Shaping a nanobody to a Caulobacteraceae response regulator

The nanobody covers a patch on a response regulator from Caulobacteraceae (possibly one domain of it), where a helix runs beside a strand and nonpolar surface mixes with charged side chains.

Target sequence: MDLCIDPQDYRPEMLQPATEGSLLQVLLVEDDDADAYLISEVLMRDPRVGVIRRARDGVEALEMIDEGRAPPHLAIIDLHMPRKNGFSLLLELSVRPISGCALAVLTSSVADADAIRSKLRGANYYLTKPVAMASLAVALSDLITDVIS

Starting nanobody: QVQLQESGGGLVQAGGSLRLSCAASGRTSSISIMGWFRKAPGKEREFVAAIRWSGGSTYYADSVKGRFAFSRDNAKNTVYLQMNSLKPEDTAVYYCVAVGNYYTPSFSEELFDYWGQGTQVTVSS

The predicted pose of the binder on its target:
């Protein structure tokens, strides 16, 4: 274990699963640089988030997961990407040893069919991209709260 | 696997009230949404109400807003649907429903993994 607990963050009664004793490791799978920037900015402002890595598509995301020593705690996945889209990525993740990684779709699609398909392929959350930055911050904060609980 | 058991249905006069209960058992820690659908004769099943387990937000179909109130007892994995000002068009079989391990803004019936057997509510004029 290479994690050092900051003494200022120590809470003895809070010796909990990794999400309480360590900062959240996030994989953001997003091909749009503007969206990736906005999402990353919101996440970096949350004190519960430690590391954000970005993959530009499903292929890059799988490479990062396959090469890593441990899966991220949270993967935020856009559905519509070149090369390997979010649905294909979800399917590939379903056969990998990524237990402990929450899968959240964050997409512009409001179609019920996309929410249903994402669920069938193992997603834990289906979130639509809000138009306002404040709404994005609330949505991502609520997501993180649910993931660590 | 989650099992859902409804109770509290029955016959009531128009303008009256009933309280439906739904107890969840099995792997209840996986429940993310609980709710109610209803099926009237000759009609498709329709969404009535739901509660998100995280945060406790409640949602209602337009036809029941202001008359029905959803609540839960976290300690007993039980939800309640208080139905007030009942109308003959509320007559239906009411199904308790739940979604496991999935947060979604949609309450399409295809998203609900678990369904109770249903309880009959009959509102006479």
């Amino acid at each position: 274990m290479d994690l050092c607990i900051d003494p200022q963050d120590y809470r003895p009664e809070m010796l909990q699963p990794a999400t309480e004793g360590s900062l959240l490791q996030v994989l953001l799978v997003e091909d749009d640089d503007a969206d990736a920037y906005l999402i990353s900015e919101v996440l970096m402002r949350d004190p519960r988030v430690g590391v954000i890595r970005r993959a530009r598509d499903g292929v890059e995301a799988l490479e990062m997961i396959d090469e890593g020593r441990a899966p991220p705690h949270l993967a935020i996945i856009d559905l519509h990407m070149p090369r390997k889209n979010g649905f294909s990525l979800l399917l590939e993740l379903s056969v990998r040893p990524i237990s402990g990684c929450a899968l959240a779709v964050l997409t512009s699609s409001v179609a019920d069919a996309d929410a249903i398909r994402s669920k069938l392929r193992g997603a834990n959350y289906y979130l639509t991209k809000p138009v306002a930055m404040a709404s994005l911050a609330v949505a991502l904060s609520d997501l993180i709260t649910d993931v660590i609980s | 696997q989650v099992q859902l058991q409804e109770s509290g249905g029955g016959l009531v006069q128009a303008g009256g009230s009933l309280r439906l209960s739904c107890a969840a058992s099995g792997r209840t820690s996986s429940i993310s949404i609980m709710g109610w659908f209803r099926k009237a004769p000759g009609k498709e099943r329709e969404f009535v109400a739901a509660i998100r387990w995280s945060g406790g937000s409640t949602y209602y179909a337009d036809s029941v807003k202001g008359r029905f109130a959803f609540s839960r007892d976290n300690a007993k994995n039980t939800v309640y649907l208080q139905m007030n000002s009942l109308k003959p068009e509320d007559t239906a079989v009411y199904y308790c429903v739940a979604v496991g391990n999935y947060y979604t803004p949609s309450f399409s019936e295809e998203l609900f993994d678990y369904w109770g057997q249903g309880t009959q509510v009959t509102v006479s004029s």

All structures and outcomes here are computed, and none is measured. Residues are numbered sequentially along each chain, not by an antibody scheme.

The starting design binds through its CDR3 loop in the model. Its Tyr102 and Tyr103 lie along the target's Asn124 to Tyr126, while its Ser106, Ser108, Glu110, Leu111 and Asp113 meet the helix bearing the target's Asp112, Ile116 and Lys119. Mutations are always in the nanobody, and each variant is compared with the template, the best design so far.

Problem: Is predicted binding increased, decreased or unchanged by L111R?

Solution: Decreased. The template's Leu111 rests against the target's Ile116 and Lys119, but the arginine variant yields no reliable pose. A positive charge probably sits badly beside a nonpolar side chain and a lysine.

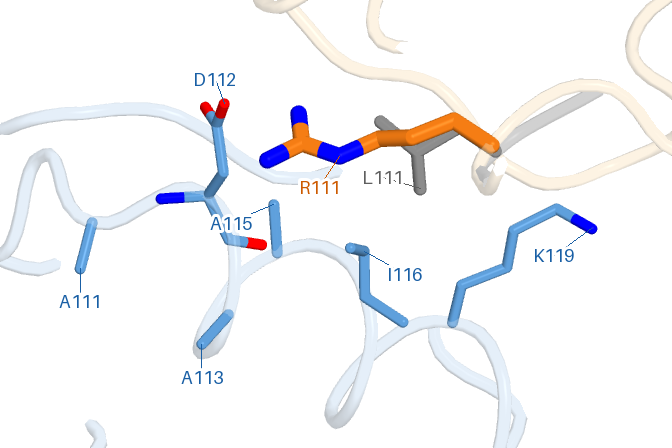
L111R laid onto the template's pose near the target's Ile116 and Lys119, with the old side chain gray, the new one orange and target residues blue. In every panel, a dashed line is a polar contact in that particular model; a bond that most other predictions lack is treated as absent in the text.

Problem: Would L111G be expected to help or hurt the interaction?

Solution: Hurt. Again the model cannot place the nanobody with confidence. Glycine leaves no side chain to cover the target's Ile116 and Lys119 and may loosen the loop, so merely avoiding a charge seems insufficient. Leucine stays.

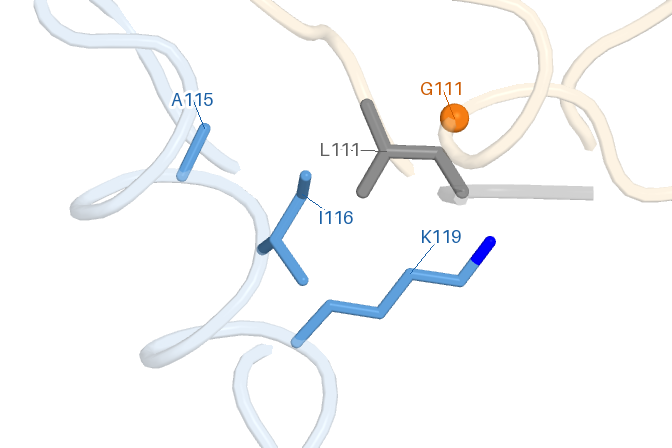
L111G beside the target's Ala115, Ile116 and Lys119.

Problem: Up, down or flat: where does S106I take predicted binding?

Solution: Up, by a lot. Ser106 in CDR3 hydrogen-bonds to the target's Asp112, whereas isoleucine nestles among Val110, Asp112, Ala115 and Tyr126. Burying this largely nonpolar surface plausibly outweighs the lost bond.

The pose also shifts. The nanobody's Arg52 gains salt bridges to Asp142 and Asp146, and its Thr104 gains a hydrogen bond to the backbone of Tyr126. Its Tyr102 loses a bond to the Lys119 backbone, and its Pro105 leaves Tyr126. This variant becomes the template.

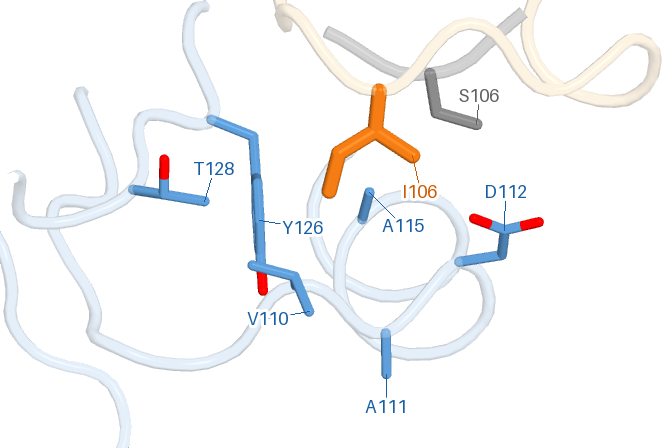
S106I among the target's Val110, Asp112, Ala115 and Tyr126.

Problem: How would you classify the modelled effect of Y103L on binding?

Solution: Greatly decreased. Leucine keeps the backbone hydrogen bonds to the target's Asn124 and Tyr126 and still touches Tyr125, but no longer reaches Leu127. The nanobody's Arg52 also loses its bridge to Asp146, and its Thr104 stops pressing against Tyr126. A broad, flat ring may be needed to seat this part of the loop.

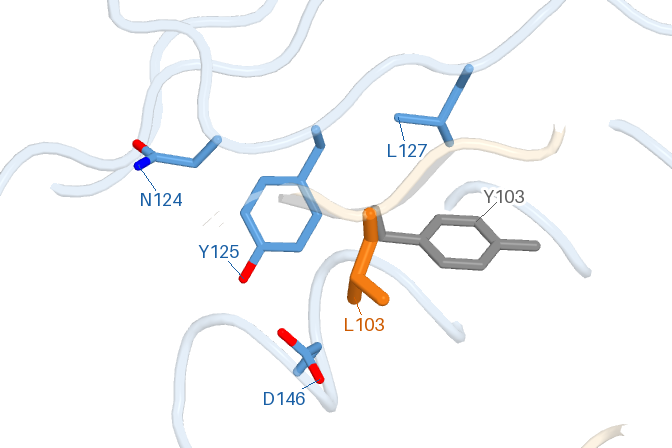
Y103L near the target's Asn124, Tyr125, Leu127 and Asp146.

Problem: Does the model suggest that Y103F helps or hurts?

Solution: Neither, really. Phenylalanine makes the same backbone bonds and lies against the target's Tyr125 and Leu127 just as tyrosine does. The hydroxyl appears dispensable, and with nothing clearly gained, the template keeps Tyr103.

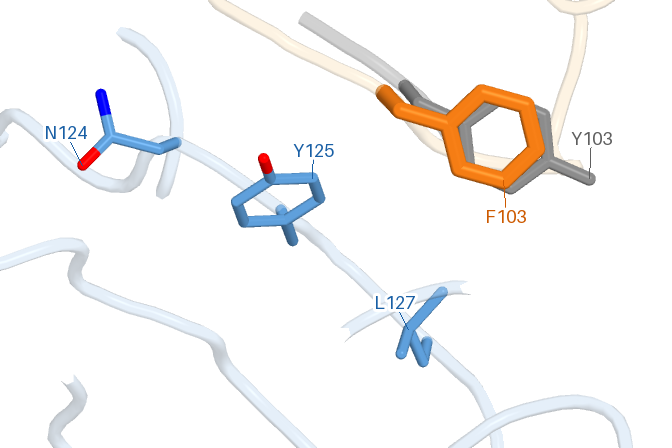
Y103F against the target's Asn124, Tyr125 and Leu127.

Problem: Does computed binding go up, go down or stay flat with Y102F?

Solution: Up. The nanobody gives up the hydrogen bond from Tyr102 to the backbone of the target's Ala115, while the ring stays against Lys119, Ala123, Asn124, Tyr125 and Tyr126. The contacts alone do not explain the gain, though that bond may not repay the cost of taking a hydroxyl out of water. Phe102 joins Ile106 in the template.

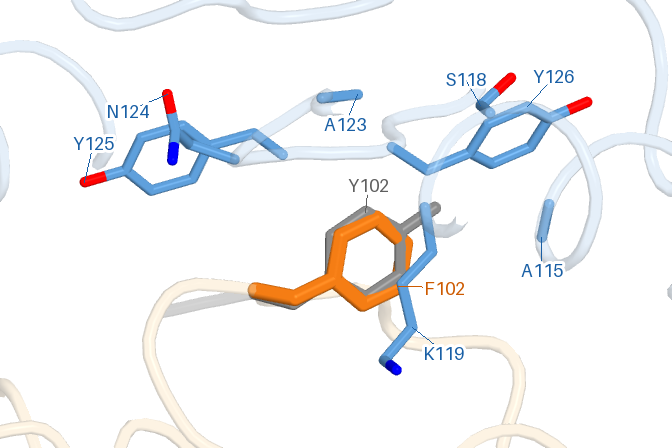
Y102F amid the target's Ala115, Lys119, Ala123 and Tyr126.

Problem: With F102M, is modelled binding increased, decreased or unchanged?

Solution: Sharply decreased. Phe102 fits between the target's Lys119 and the stretch from Ala123 to Tyr126, but methionine gives no dependable pose. Both residues are hydrophobic, which suggests that the site also wants the shape and rigidity of a ring.

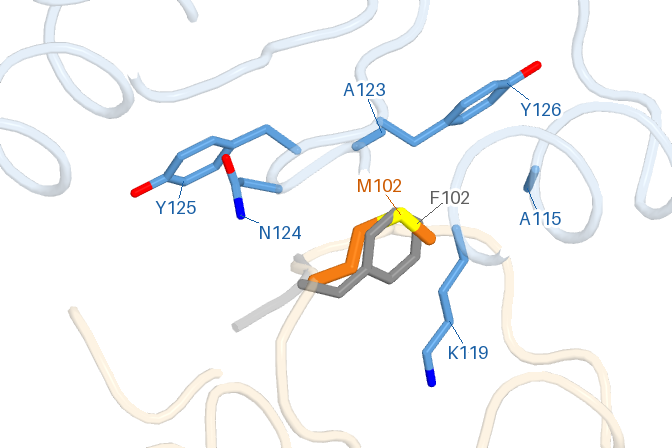
F102M near the target's Lys119, Ala123, Tyr125 and Tyr126.

Problem: Is T104K predicted to help or hurt?

Solution: Hurt, badly. Thr104 in CDR3 leans on the target's Tyr126 and hydrogen-bonds to its backbone. With lysine, the model settles on no convincing complex. A long, charged chain probably cannot replace a compact hydroxyl-bearing one so close to the strand.

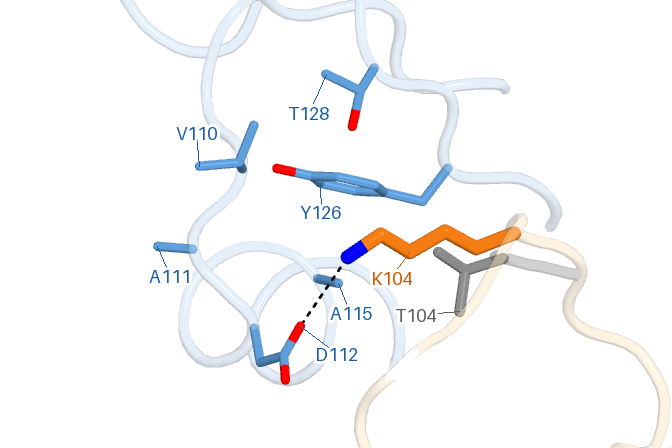
T104K near the target's Val110, Asp112, Tyr126 and Thr128.

Problem: Up, down or flat: what is the forecast for binding with I106T?

Solution: Far down. Isoleucine contacts the target's Val110, Asp112 and Tyr126, while threonine only grazes Asp112. Threonine is branched like isoleucine but, like the original serine, is smaller and polar, so nonpolar bulk is probably what matters.

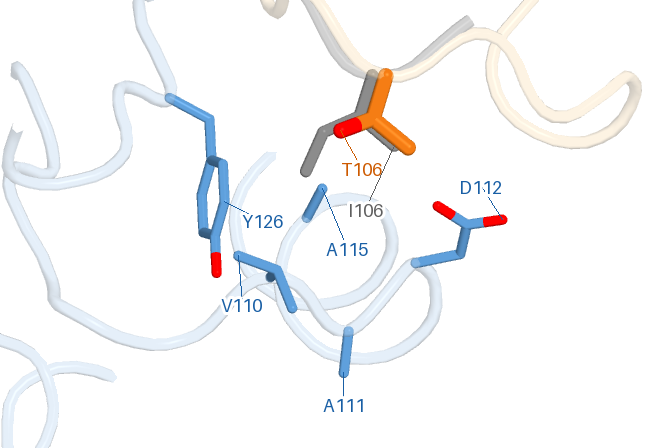
I106T beside the target's Val110, Asp112 and Tyr126.

Problem: How should the predicted effect of D113W on binding be classified?

Solution: Strongly decreased. The nanobody's Asp113, late in CDR3, forms a salt bridge with the target's Lys119. Tryptophan removes the charge and adds bulk, and no trustworthy pose emerges. Either change could be responsible, though the lost charge pair is the simplest explanation.

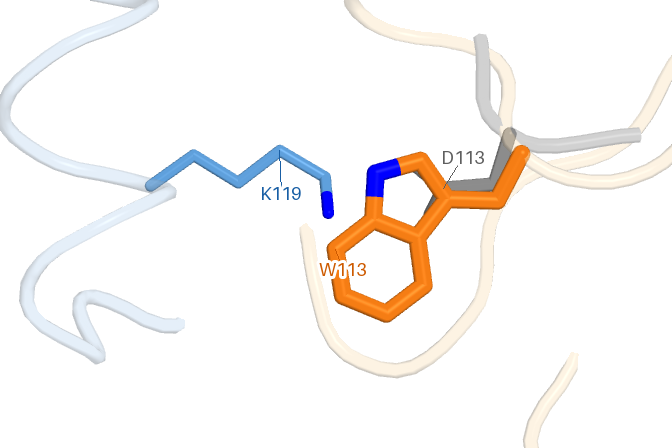
D113W next to the target's Lys119.

Problem: Would L111W help or hurt the modelled interaction?

Solution: Hurt, severely. In this template Leu111 touches the target's Ala115, Ile116 and Lys119, and with tryptophan the docking becomes uncertain. Taken with arginine and glycine, this suggests that the helix face suits a nonpolar side chain of moderate size.

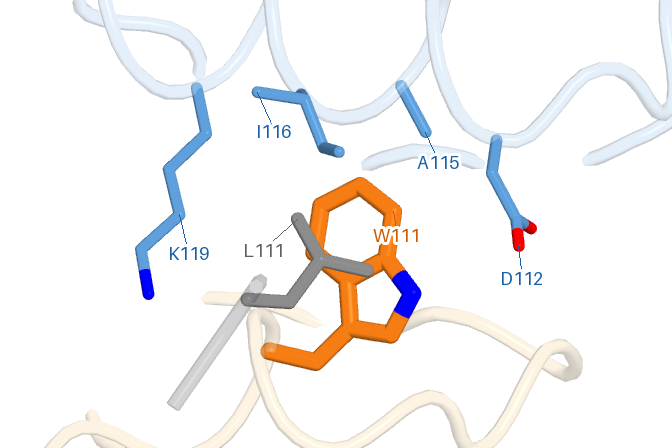
L111W by the target's Ala115, Ile116 and Lys119.

Problem: Is expected binding up, down or flat with Y103W?

Solution: Up. Tryptophan preserves the backbone bonds to the target's Asn124 and Tyr126 and stays against Tyr125. Contact with Leu127 goes, as does the bridge from the nanobody's Arg52 to Asp142, so the contacts do not account for the gain. The wider ring may cover Tyr125 better. Since leucine and tryptophan both lose Leu127, an aromatic ring seems to matter more than that contact. Trp103 enters the template.

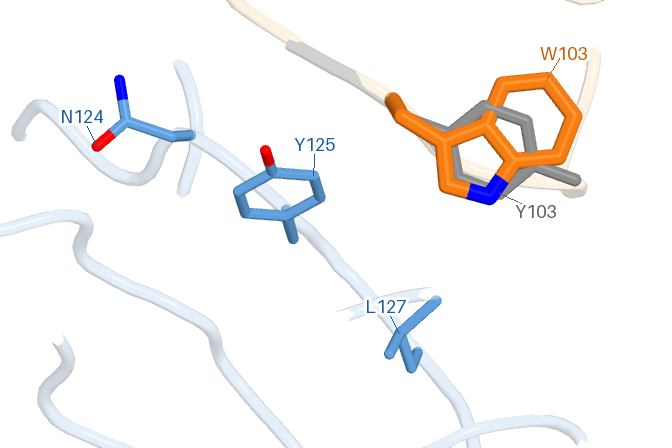
Y103W alongside the target's Asn124, Tyr125 and Leu127.

Problem: Does R52Y leave computed binding increased, decreased or unchanged?

Solution: Much decreased. Arg52 in CDR2 now only brushes the target's Tyr125, Asp142 and Asp146. Tyrosine makes no lasting contact, and the nanobody's Thr104 no longer rests against Tyr126. Such light contacts hardly explain so large a drop, but arginine's charge may attract the two aspartates even without firm salt bridges.

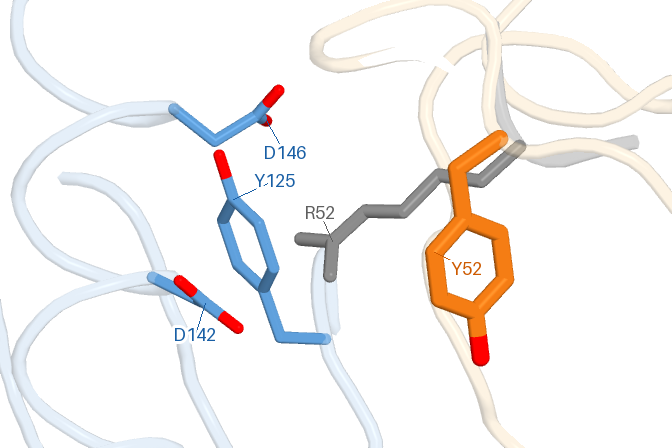
R52Y near the target's Tyr125, Asp142 and Asp146.

Problem: Should F102E help or hurt, according to the prediction?

Solution: Hurt, and heavily. Phe102 lies against the target's Lys119, Ala123, Asn124 and Tyr126, and glutamate leaves the model without a credible pose. Although a lysine is nearby, any attraction apparently cannot make up for losing the ring and putting a charge in its place.

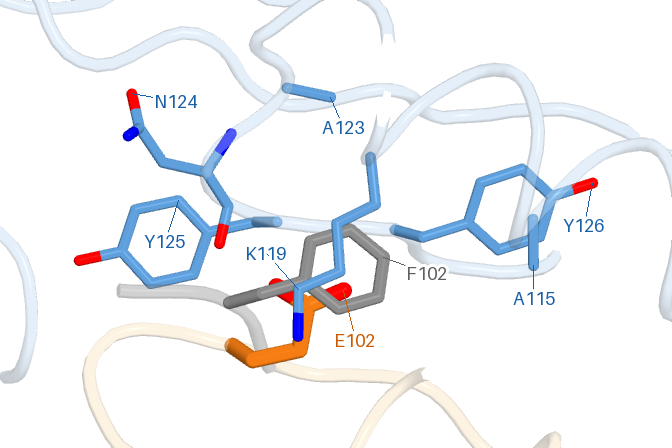
F102E near the target's Lys119, Ala123, Asn124 and Tyr126.

Problem: Up, down or flat: how does F102W affect predicted binding?

Solution: Down. Tryptophan keeps the phenylalanine's contacts and adds the target's Ala115. It holds a pose where methionine and glutamate do not, but the larger ring may crowd the space between helix and strand. An extra contact need not mean a better fit.

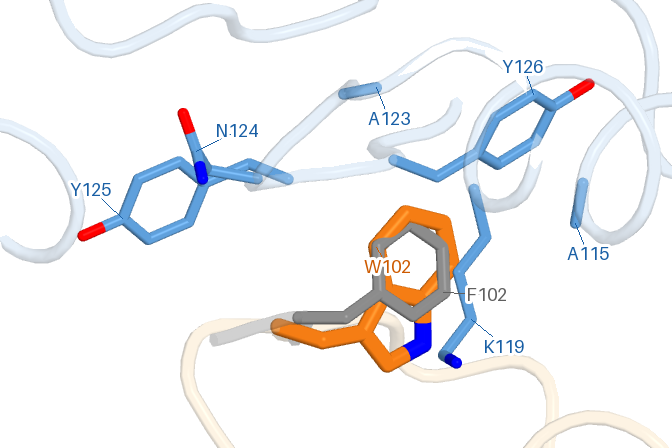
F102W amid the target's Ala115, Lys119, Ala123 and Tyr126.

Problem: Classify the expected effect of I33D on binding: increased, decreased or unchanged?

Solution: Greatly decreased. Neither residue at this CDR1 position touches the target consistently, and the only contact change is that the nanobody's Trp103 reaches Leu127. That does not explain the loss. Aspartate might disturb the support beneath CDR3 or repel the target's acidic residues.

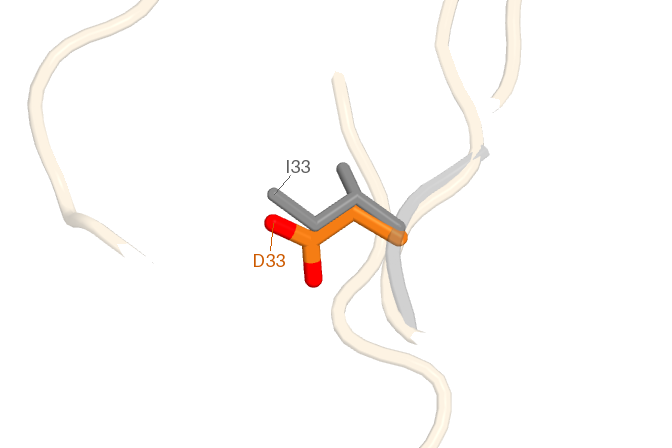
I33D with the template laid onto the new pose, and no target residue close enough to be drawn.

The best design overall is Y102F+Y103W+S106I. Its interface is modelled with confidence, and it is predicted to bind far better than the starting nanobody.

Final sequence: QVQLQESGGGLVQAGGSLRLSCAASGRTSSISIMGWFRKAPGKEREFVAAIRWSGGSTYYADSVKGRFAFSRDNAKNTVYLQMNSLKPEDTAVYYCVAVGNFWTPIFSEELFDYWGQGTQVTVSS

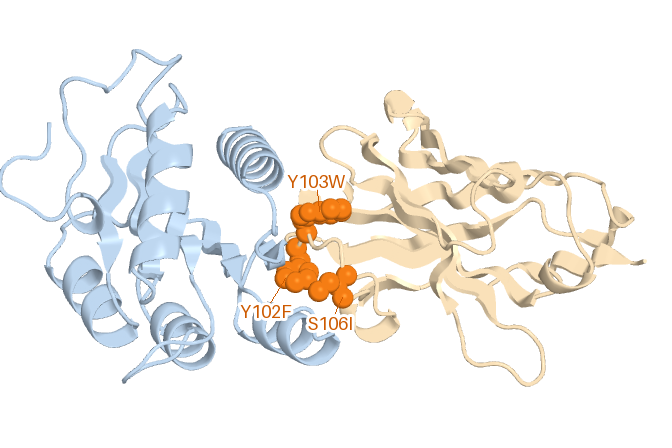
The final complex, with the target pale blue, the nanobody pale orange and the side chains of Y102F+Y103W+S106I as orange spheres.

Along the target's strand, the predictions favor two aromatic residues in CDR3: phenylalanine at 102, between Lys119 and Tyr126, and tryptophan at 103, against Tyr125, with its backbone bonded to Asn124 and Tyr126. They favor keeping Thr104 for its bond to the Tyr126 backbone, and placing isoleucine at 106 to cover Val110 and Tyr126.

On the helix, they favor the nanobody's Leu111 against Ile116 and its Asp113 paired with Lys119. Outside CDR3, they favor retaining Ile33 and Arg52, despite little direct contact. The nanobody's Ser54, Ser108 and Glu110 also meet the target, at Asp146, Asp112 and Ile116 respectively, but remain untested.

The predictions argue against nonaromatic residues at 102 or 103, small polar ones at 106, glycine at 111, the charges tried at 33, 102, 104 and 111, and tryptophan at 102, 111 or 113.